Scientist: The antibody covers a largely helical face of ribosome hibernation promoting factor, along with neighbouring loops and strands. Numbering is sequential along each chain.

Target: MLFTITGKHLDVTEAMKAHAEEKTAKLPRYFDGINQVEVVIEGNEGGRTSVEIIARGEHNNIFIAKEAGDDTYACIDIVVHKLQRQLRKKKQKQRNNKHIPGPSAAGIPPESEEEVA

Starting Fv: VH: QVQLVQSGAEVKKPGSSVKVSCKASGYTFTSSEISWVRQAPGQGLEYLGIILIYASQTNYNEKFKGRVTITADKSTSTAYMELSSLRSEDTAVYYCARSGLVSSPDGFGMDVWGQGTMVTVSS VL: DVVMTQSPLSLPVTLGQPASISCRSSQSLLSIDGNNYLYWFQQRPGQSPRRLIYKASNRASGVPDRFSGSGSGTDFTLKISRVEAEDVGVYYCMQLRSMTFTFGQGTKLEIK

Predicted starting complex, target first:
């Protein structure tokens, strides 16, 4: 999976990059076709930040989520959680609307703490 | 020349608090993070937490989250670590260290360290 | 937390001989960017730690070329090709793959 991180009006640090990579690395578990993740962190006046994450997959699937706040690391966590929900919903629709040969996950897979952390 | 200079040694009683300073020079303070690490006598290194200077945002080692507070003053290019409810096992040398930027040619993580601040907790 | 385990914890070495220190992590330190977020530090007696190696194998500026790092995933090694008297101290590995940074226990290098 290709991972990129960009700062706008804010210098990206190694701790920010490490956190973003750790949290996004599990996104393909919810949707097998995810092959690219782009993280954009924008610095705003007063020390607020906004985080946008774009997950791209096969067949022109694109998933986007954004959050702004006073805690950059919490914003990353929230955005990843929003993306996780979108990916799970998309996977459920694919199972319901397609000829899916072989094993399907029974119902909506339960969210594991390991996959959320 | 990039430099982190820490405040002097302190002797404290159990139950009190200590606040250690770390003054940065030779680079743009707000474009980095400052980590805090301690070392008890004869022991290894232990991470306490980090502050993203730009946003004044912190992340703490869960072991210390109820007792450690990390702050920064952008106008003086100084980071602070305060440890409360001190115990004898908090006797250690406390270090600040700079996180490198993603674009740094030397890479990452604790590339510059302060000289250390001895904190002694005794009756 | 990612647990970092160093071996050996004590390393007596004859001057001019090679030294090798192992570091093992409880989780992979290999990022999707292809880098291993593993760092080596040297702490000479009475001094602050000094970064030797970043991203598993890259020598920090000003570090002698007798120091080298290698490994990937969960297993990493610091090597000193010929130990000198000034190499006495404690060596630490550290991971930066997770937000809570963790260190190995340290390896004390001594001259026999």
């Amino acid at each position: 999976m290709l991972f990129t991180i960009t700062g706008k009006h804010l210098d990206v640090t190694e701790a920010m990059k490490a956190h973003a990579e750790e949290k996004t690395a599990k996104l393909p578990r919810y949707f097998d076709g995810i092959n690219q993740v782009e993280v954009v962190i924008e610095g705003n006046e007063g020390g607020r930040t906004s985080v946008e994450i774009i997950a791209r997959g096969e067949h022109n699937n694109i998933f986007i989520a954004k959050e702004a706040g006073d805690d950059t690391y919490a914003c990353i966590d929230i955005v990843v959680h929003k993306l996780q929900r979108q990916l799970r919903k998309k996977k459920q629709k694919q199972r319901n609307n397609k000829h899916i040969p072989g094993p399907s996950a029974a119902g909506i897979p339960p969210e594991s703490e390991e996959e959320v952390a | 020349q990039v430099q982190l200079v820490q405040s002097g040694a302190e002797v404290k009683k159990p139950g009190s608090s200590v606040k250690v300073s770390c003054k940065a020079s030779g680079y743009t303070f707000t474009s980095s993070e400052i980590s805090w690490v301690r070392q008890a006598p004869g022991q290894g290194l232990e991470y306490l937490g980090i502050i993203l200077i730009y946003a004044s945002q912190t992340n703490y080692n869960e072991k210390f989250k109820g007792r450690v507070t990390i702050t920064a003053d952008k106008s003086t290019s100084t980071a602070y670590m305060e440890l409360s409810s001190l115990r004898s096992e908090d006797t250690a040398v406390y270090y600040c260290a700079r996180s490198g930027l993603v674009s740094s040619p030397d890479g990452f993580g604790m590339d510059v360290w302060g000289q250390g601040t001895m904190v002694t907790v005794s009756s | 937390d990612v647990v970092m385990t160093q071996s050996p914890l004590s390393l007596p070495v004859t001057l001019g001989q090679p030294a090798s220190i192992s570091c093992r992590s409880s989780q992979s330190l290999l990022s999707i960017d292809g880098n291993n977020y593993l760092y080596w530090f040297q702490q000479r007696p009475g001094q602050s730690p000094r970064r030797l190696i970043y991203k598993a194998s890259n020598r920090a500026s000003g570090v002698p070329d007798r120091f080298s790092g290698s490994g990937s995933g969960t297993d990493f090694t610091l090597k000193i090709s010929r130990v000198e008297a000034e190499d006495v101290g404690v060596y630490y590995c550290m991971q930066l793959r997770s937000m809570t940074f963790t260190f190995g226990q340290g390896t004390k290098l001594e001259i026999k």

Colleague: I mark antibody residues HC for heavy chain or LC for light chain; unmarked residues are the target's. All structures and binding effects here come from a prediction model, not a laboratory test.

Scientist: Is binding diminished by changing HC alanine 55 to glutamine?

Colleague: Yes, predicted binding is diminished, so the starting design remains the parent. The alanine grazes Gly47, Thr49, Asp70 and Thr72. Glutamine may be too long for that space, though the mutant has no reliable pose.

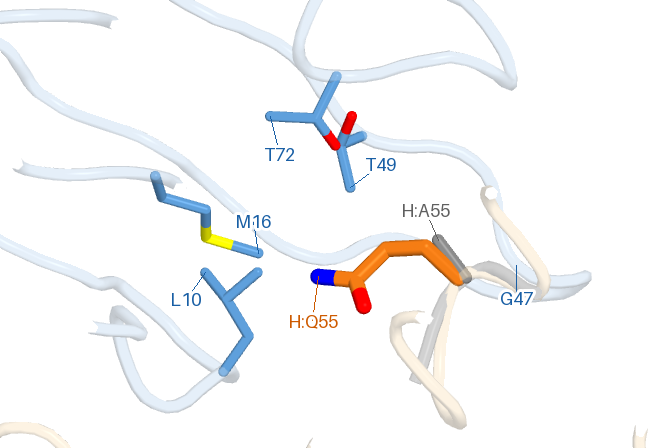
HC alanine 55 (gray) to glutamine (orange), with target residues including Gly47, Thr49 and Thr72 in blue. In every panel, a dashed line is a polar contact in that particular model; the text goes by what most predictions agree on, which may be fewer bonds.

Scientist: True or false: HC glutamate 33 to aspartate, with LC isoleucine 32 to glycine, loosens binding.

Colleague: False; this mutant is predicted to bind more tightly and becomes the parent. HC Asp33 keeps the hydrogen bond to Thr13 but loses the one to Tyr73. Where the isoleucine rests against Phe3, LC Gly32 hydrogen-bonds through its backbone to Glu21 and Phe3's backbone. Glycine may let the loop approach more closely, but neither change is tested alone.

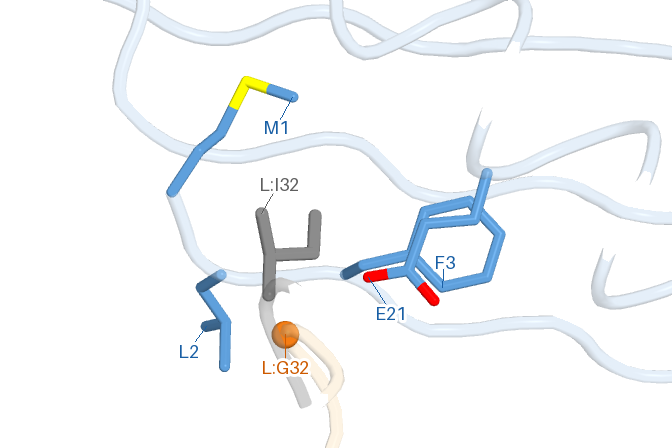
LC isoleucine 32 to glycine, with target Phe3 and Glu21.

Scientist: What does LC serine 31 to glutamate do to affinity?

Colleague: It lowers predicted affinity sharply. The serine hydrogen-bonds to both Lys17 and Glu21, whereas the mutant cannot be placed confidently. A larger side chain probably fits poorly, and Glu21 may repel its charge.

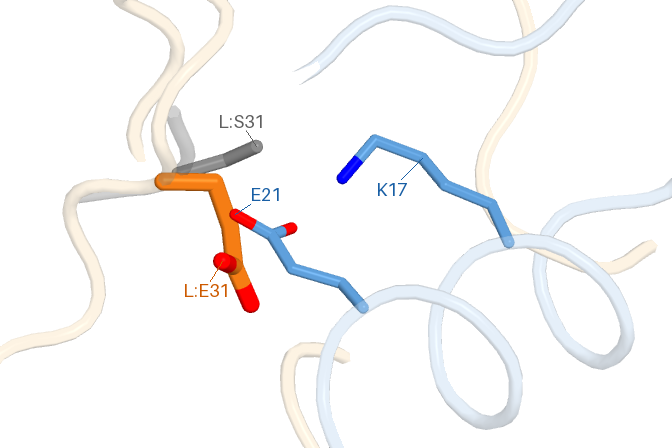
LC serine 31 to glutamate, overlaid on the parent's pose, with target Lys17 and Glu21.

Scientist: Is binding diminished by HC tyrosine 54 to alanine?

Colleague: No, modelled binding is about the same, and the parent stays. The ring lies against Leu10, while alanine makes no lasting contact, so that packing seems to contribute little.

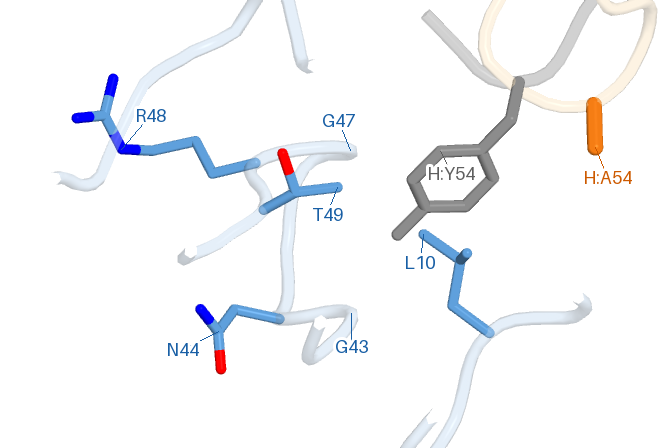
HC tyrosine 54 to alanine, with target Leu10, Gly43 and Asn44.

Scientist: True or false: the LC methionine 99 to lysine mutant binds less tightly than the parent.

Colleague: True, it is predicted to bind less tightly. Methionine nestles against Ala15, His19 and Tyr73. Lysine keeps His19 and a backbone hydrogen bond to Glu22, but brings positive charge near Lys23. Repulsion and lost packing are both plausible causes.

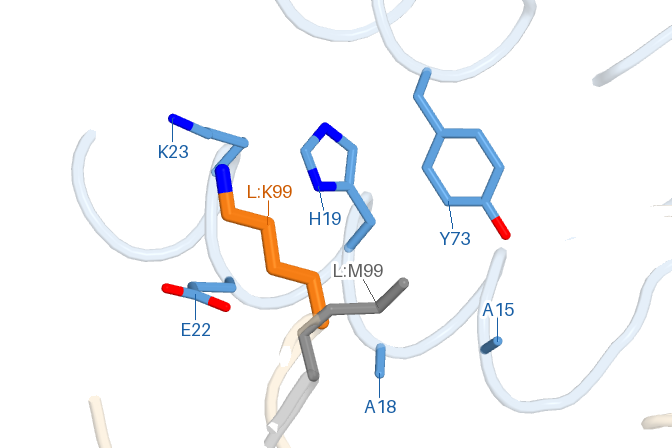
LC methionine 99 to lysine, with target Ala15, His19, Lys23 and Tyr73.

Scientist: What does LC tyrosine 39 to histidine do to affinity?

Colleague: Nothing meaningful; computed affinity holds steady, and the tyrosine stays. It hydrogen-bonds to Glu14, which the shorter histidine hardly reaches, so that bond appears dispensable.

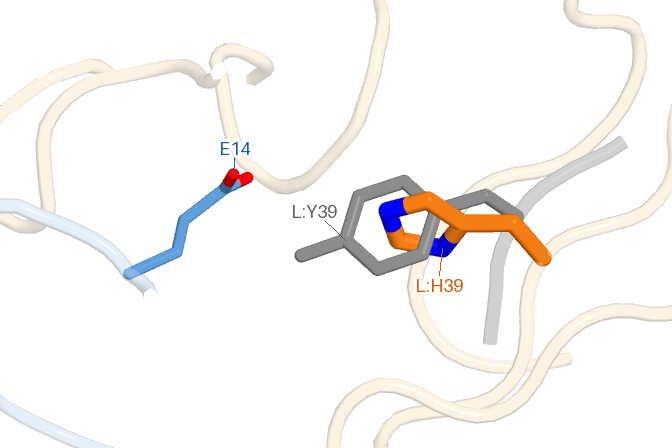
LC tyrosine 39 to histidine, with target Glu14.

Scientist: Is binding diminished by HC serine 32 to methionine plus HC aspartate 33 to isoleucine?

Colleague: Yes, predicted binding is greatly diminished, with no trustworthy pose. The serine only brushes Thr13, while the aspartate hydrogen-bonds to it. Isoleucine's side chain cannot make that bond, which may explain the loss, although methionine could contribute.

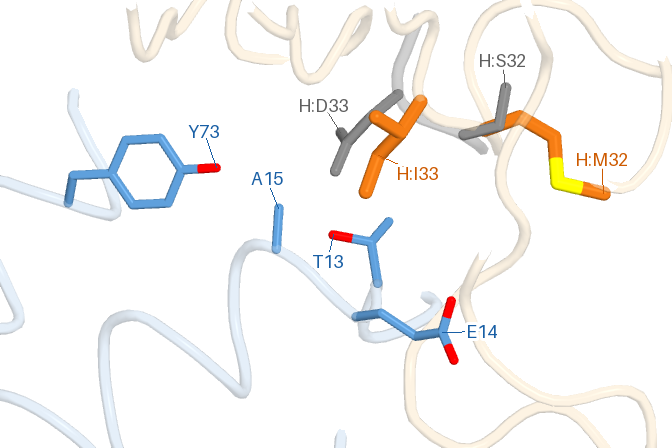
HC serine 32 to methionine and HC aspartate 33 to isoleucine, overlaid on the parent's pose, with target Thr13 and Tyr73.

Scientist: True or false: HC leucine 101 to glycine, with LC serine 31 to histidine, loosens binding.

Colleague: True, the mutant is expected to bind far less tightly, and its placement is uncertain. Glycine removes the side chain that covers Asp11 and Thr13, and histidine may be too bulky to bridge Lys17 and Glu21 as serine does. Either or both could be responsible.

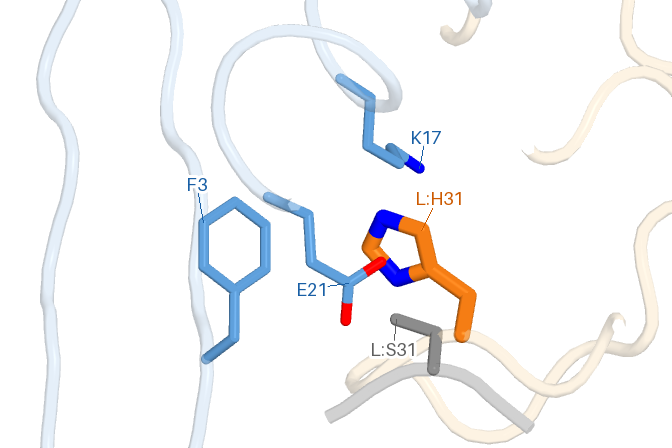
LC serine 31 to histidine, with target Phe3, Lys17 and Glu21.

Scientist: What does HC phenylalanine 108 to glycine do to affinity?

Colleague: It raises predicted affinity greatly, and this mutant becomes the parent. The ring presses on Glu14, which glycine scarcely touches, and some packing on Thr13 and Tyr73 disappears elsewhere. Those contacts do not explain the gain. Perhaps the ring crowds the charged Glu14, or glycine lets the loop settle differently.

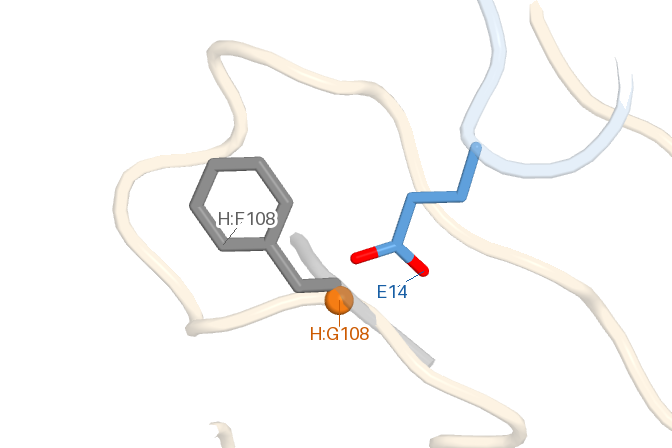
HC phenylalanine 108 to glycine, with target Glu14.

Scientist: Is binding diminished by LC arginine 97 to tryptophan?

Colleague: No, predicted binding is essentially unchanged, so the arginine stays. Tryptophan gives up the salt bridge to Glu21 but lies against both Glu21 and Glu22, while LC Asp33 loses its bridge to Lys17. Broader packing may offset the lost charge pairs.

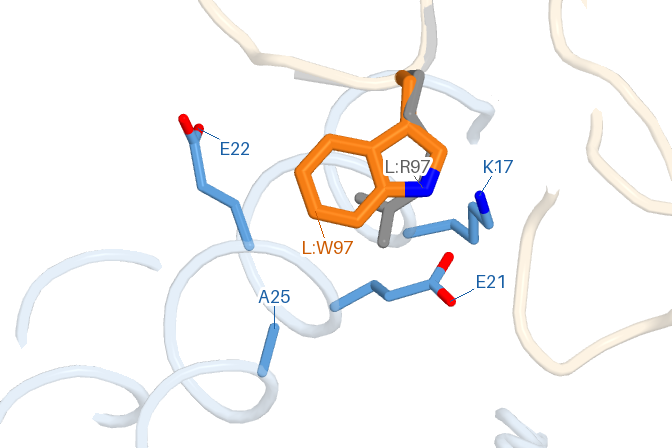
LC arginine 97 to tryptophan, with target Lys17, Glu21 and Glu22.

Scientist: True or false: HC serine 32 to histidine, with HC serine 99 to isoleucine, loosens binding.

Colleague: False; modelled binding is tighter, and both changes pass into the parent. Histidine, like serine, only skims Thr13. HC Ser99 has no stable contact, whereas isoleucine just reaches Glu14 and Ala15. Elsewhere, LC Lys55 gains a salt bridge to Glu14, so the benefit may be indirect, and it cannot be assigned to either change.

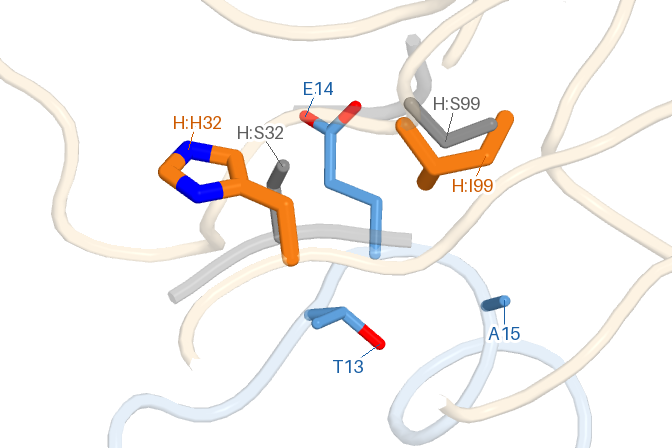
HC serine 32 to histidine and HC serine 99 to isoleucine, with target Thr13, Glu14 and Ala15.

Scientist: What do HC serine 31 to arginine and HC leucine 101 to aspartate do together?

Colleague: They lower predicted affinity. Arginine forms a salt bridge with Asp11, which the serine hardly meets. However, aspartate puts negative charge beside that same Asp11 and lacks leucine's contact with Thr13. The LC Lys55 bridge to Glu14 also goes. These costs seem to outweigh the new pairing.

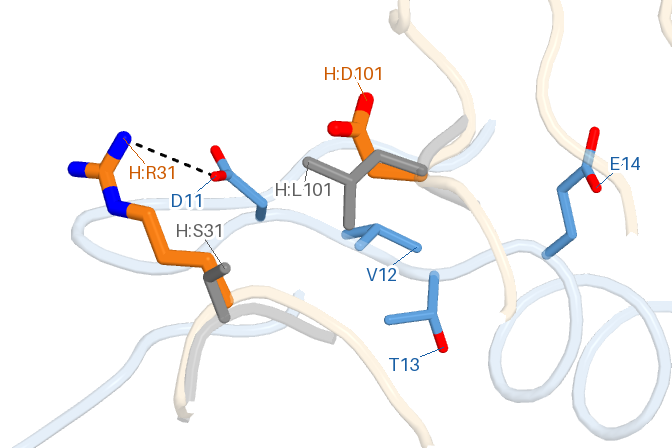
HC serine 31 to arginine and HC leucine 101 to aspartate, with target Asp11 and Thr13.

Scientist: Is binding diminished by HC tyrosine 54 to arginine plus LC methionine 99 to proline?

Colleague: No, computed binding is about level, and the parent stays. Arginine keeps tyrosine's contacts with Leu10, Asn44 and Gly47, trading Gly43 and Thr49 for a hydrogen bond to Arg48's backbone. Proline sits against Ala18 and Glu22, which methionine only grazes in this parent. The exchanges may simply balance.

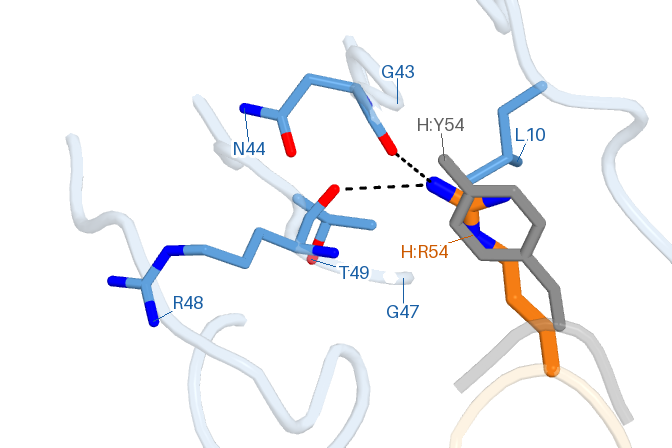
HC tyrosine 54 to arginine, with target Leu10, Asn44, Gly47 and Arg48.

Scientist: True or false: HC valine 102 to isoleucine, with LC leucine 96 to tyrosine, loosens binding.

Colleague: True, predicted binding is far weaker. Isoleucine preserves valine's backbone bond to Val12 and its packing on Val12, Glu14 and Lys17. The leucine barely reaches the target, while tyrosine presses on Glu14 and Ala15 and bonds to Ala15's backbone. Meanwhile, LC Lys55 loses its bridge to Glu14, LC Ser98 loses its bond to Glu22, and LC Arg97 nears the like-charged Lys17. Added bulk from either change may displace these neighbours.

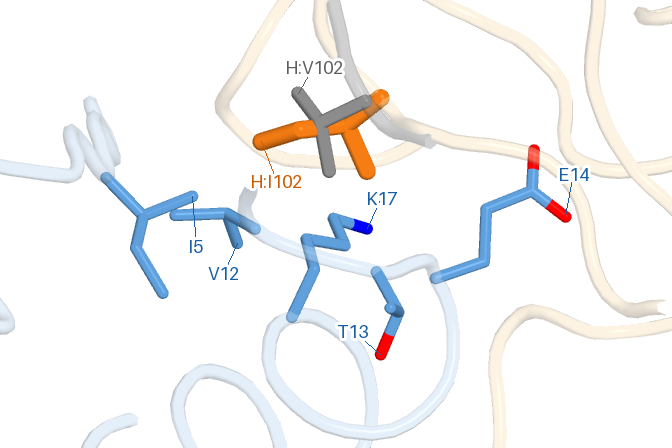
HC valine 102 to isoleucine, with target Val12, Glu14 and Lys17.

Scientist: Which design ranks highest overall?

Colleague: The current parent, carrying HC His32, HC Asp33, HC Ile99, HC Gly108 and LC Gly32. It has a confidently modelled interface and is predicted to bind far better than the start.

Its sequence: VH: QVQLVQSGAEVKKPGSSVKVSCKASGYTFTSHDISWVRQAPGQGLEYLGIILIYASQTNYNEKFKGRVTITADKSTSTAYMELSSLRSEDTAVYYCARIGLVSSPDGGGMDVWGQGTMVTVSS VL: DVVMTQSPLSLPVTLGQPASISCRSSQSLLSGDGNNYLYWFQQRPGQSPRRLIYKASNRASGVPDRFSGSGSGTDFTLKISRVEAEDVGVYYCMQLRSMTFTFGQGTKLEIK

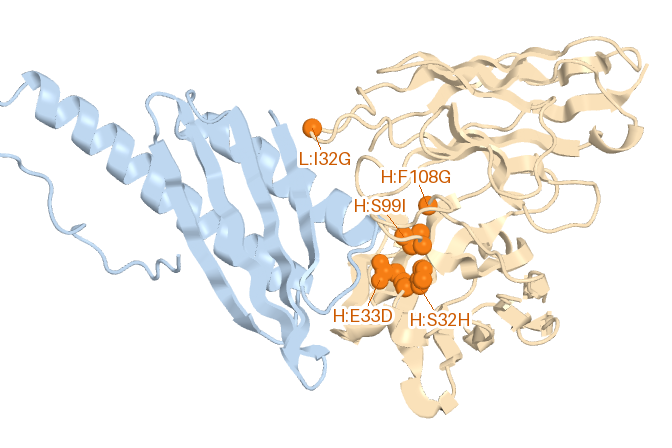
The whole final complex, with the target pale blue, the antibody pale orange and side chains differing from the start as orange spheres.

Scientist: What does this target want from a binder?

Colleague: The predictions favor an interface centred on Asp11 through Glu22. That means a short hydrogen-bond acceptor at HC 33 for Thr13, and nonpolar HC Leu101 and HC Val102 along the target's loop. LC Ser31 supplies a small polar link between Lys17 and Glu21, and LC Lys55 pairs with Glu14. They favor glycine at HC 108 most clearly, while glycine at LC 32, histidine at HC 32 and isoleucine at HC 99 have support only from paired changes. HC 54, LC 39 and LC 97 tolerate the replacements tried.

They disfavor larger side chains at HC 55 and LC 31, extra bulk at HC 102 and LC 96 together, and like charges facing Asp11 or Lys23.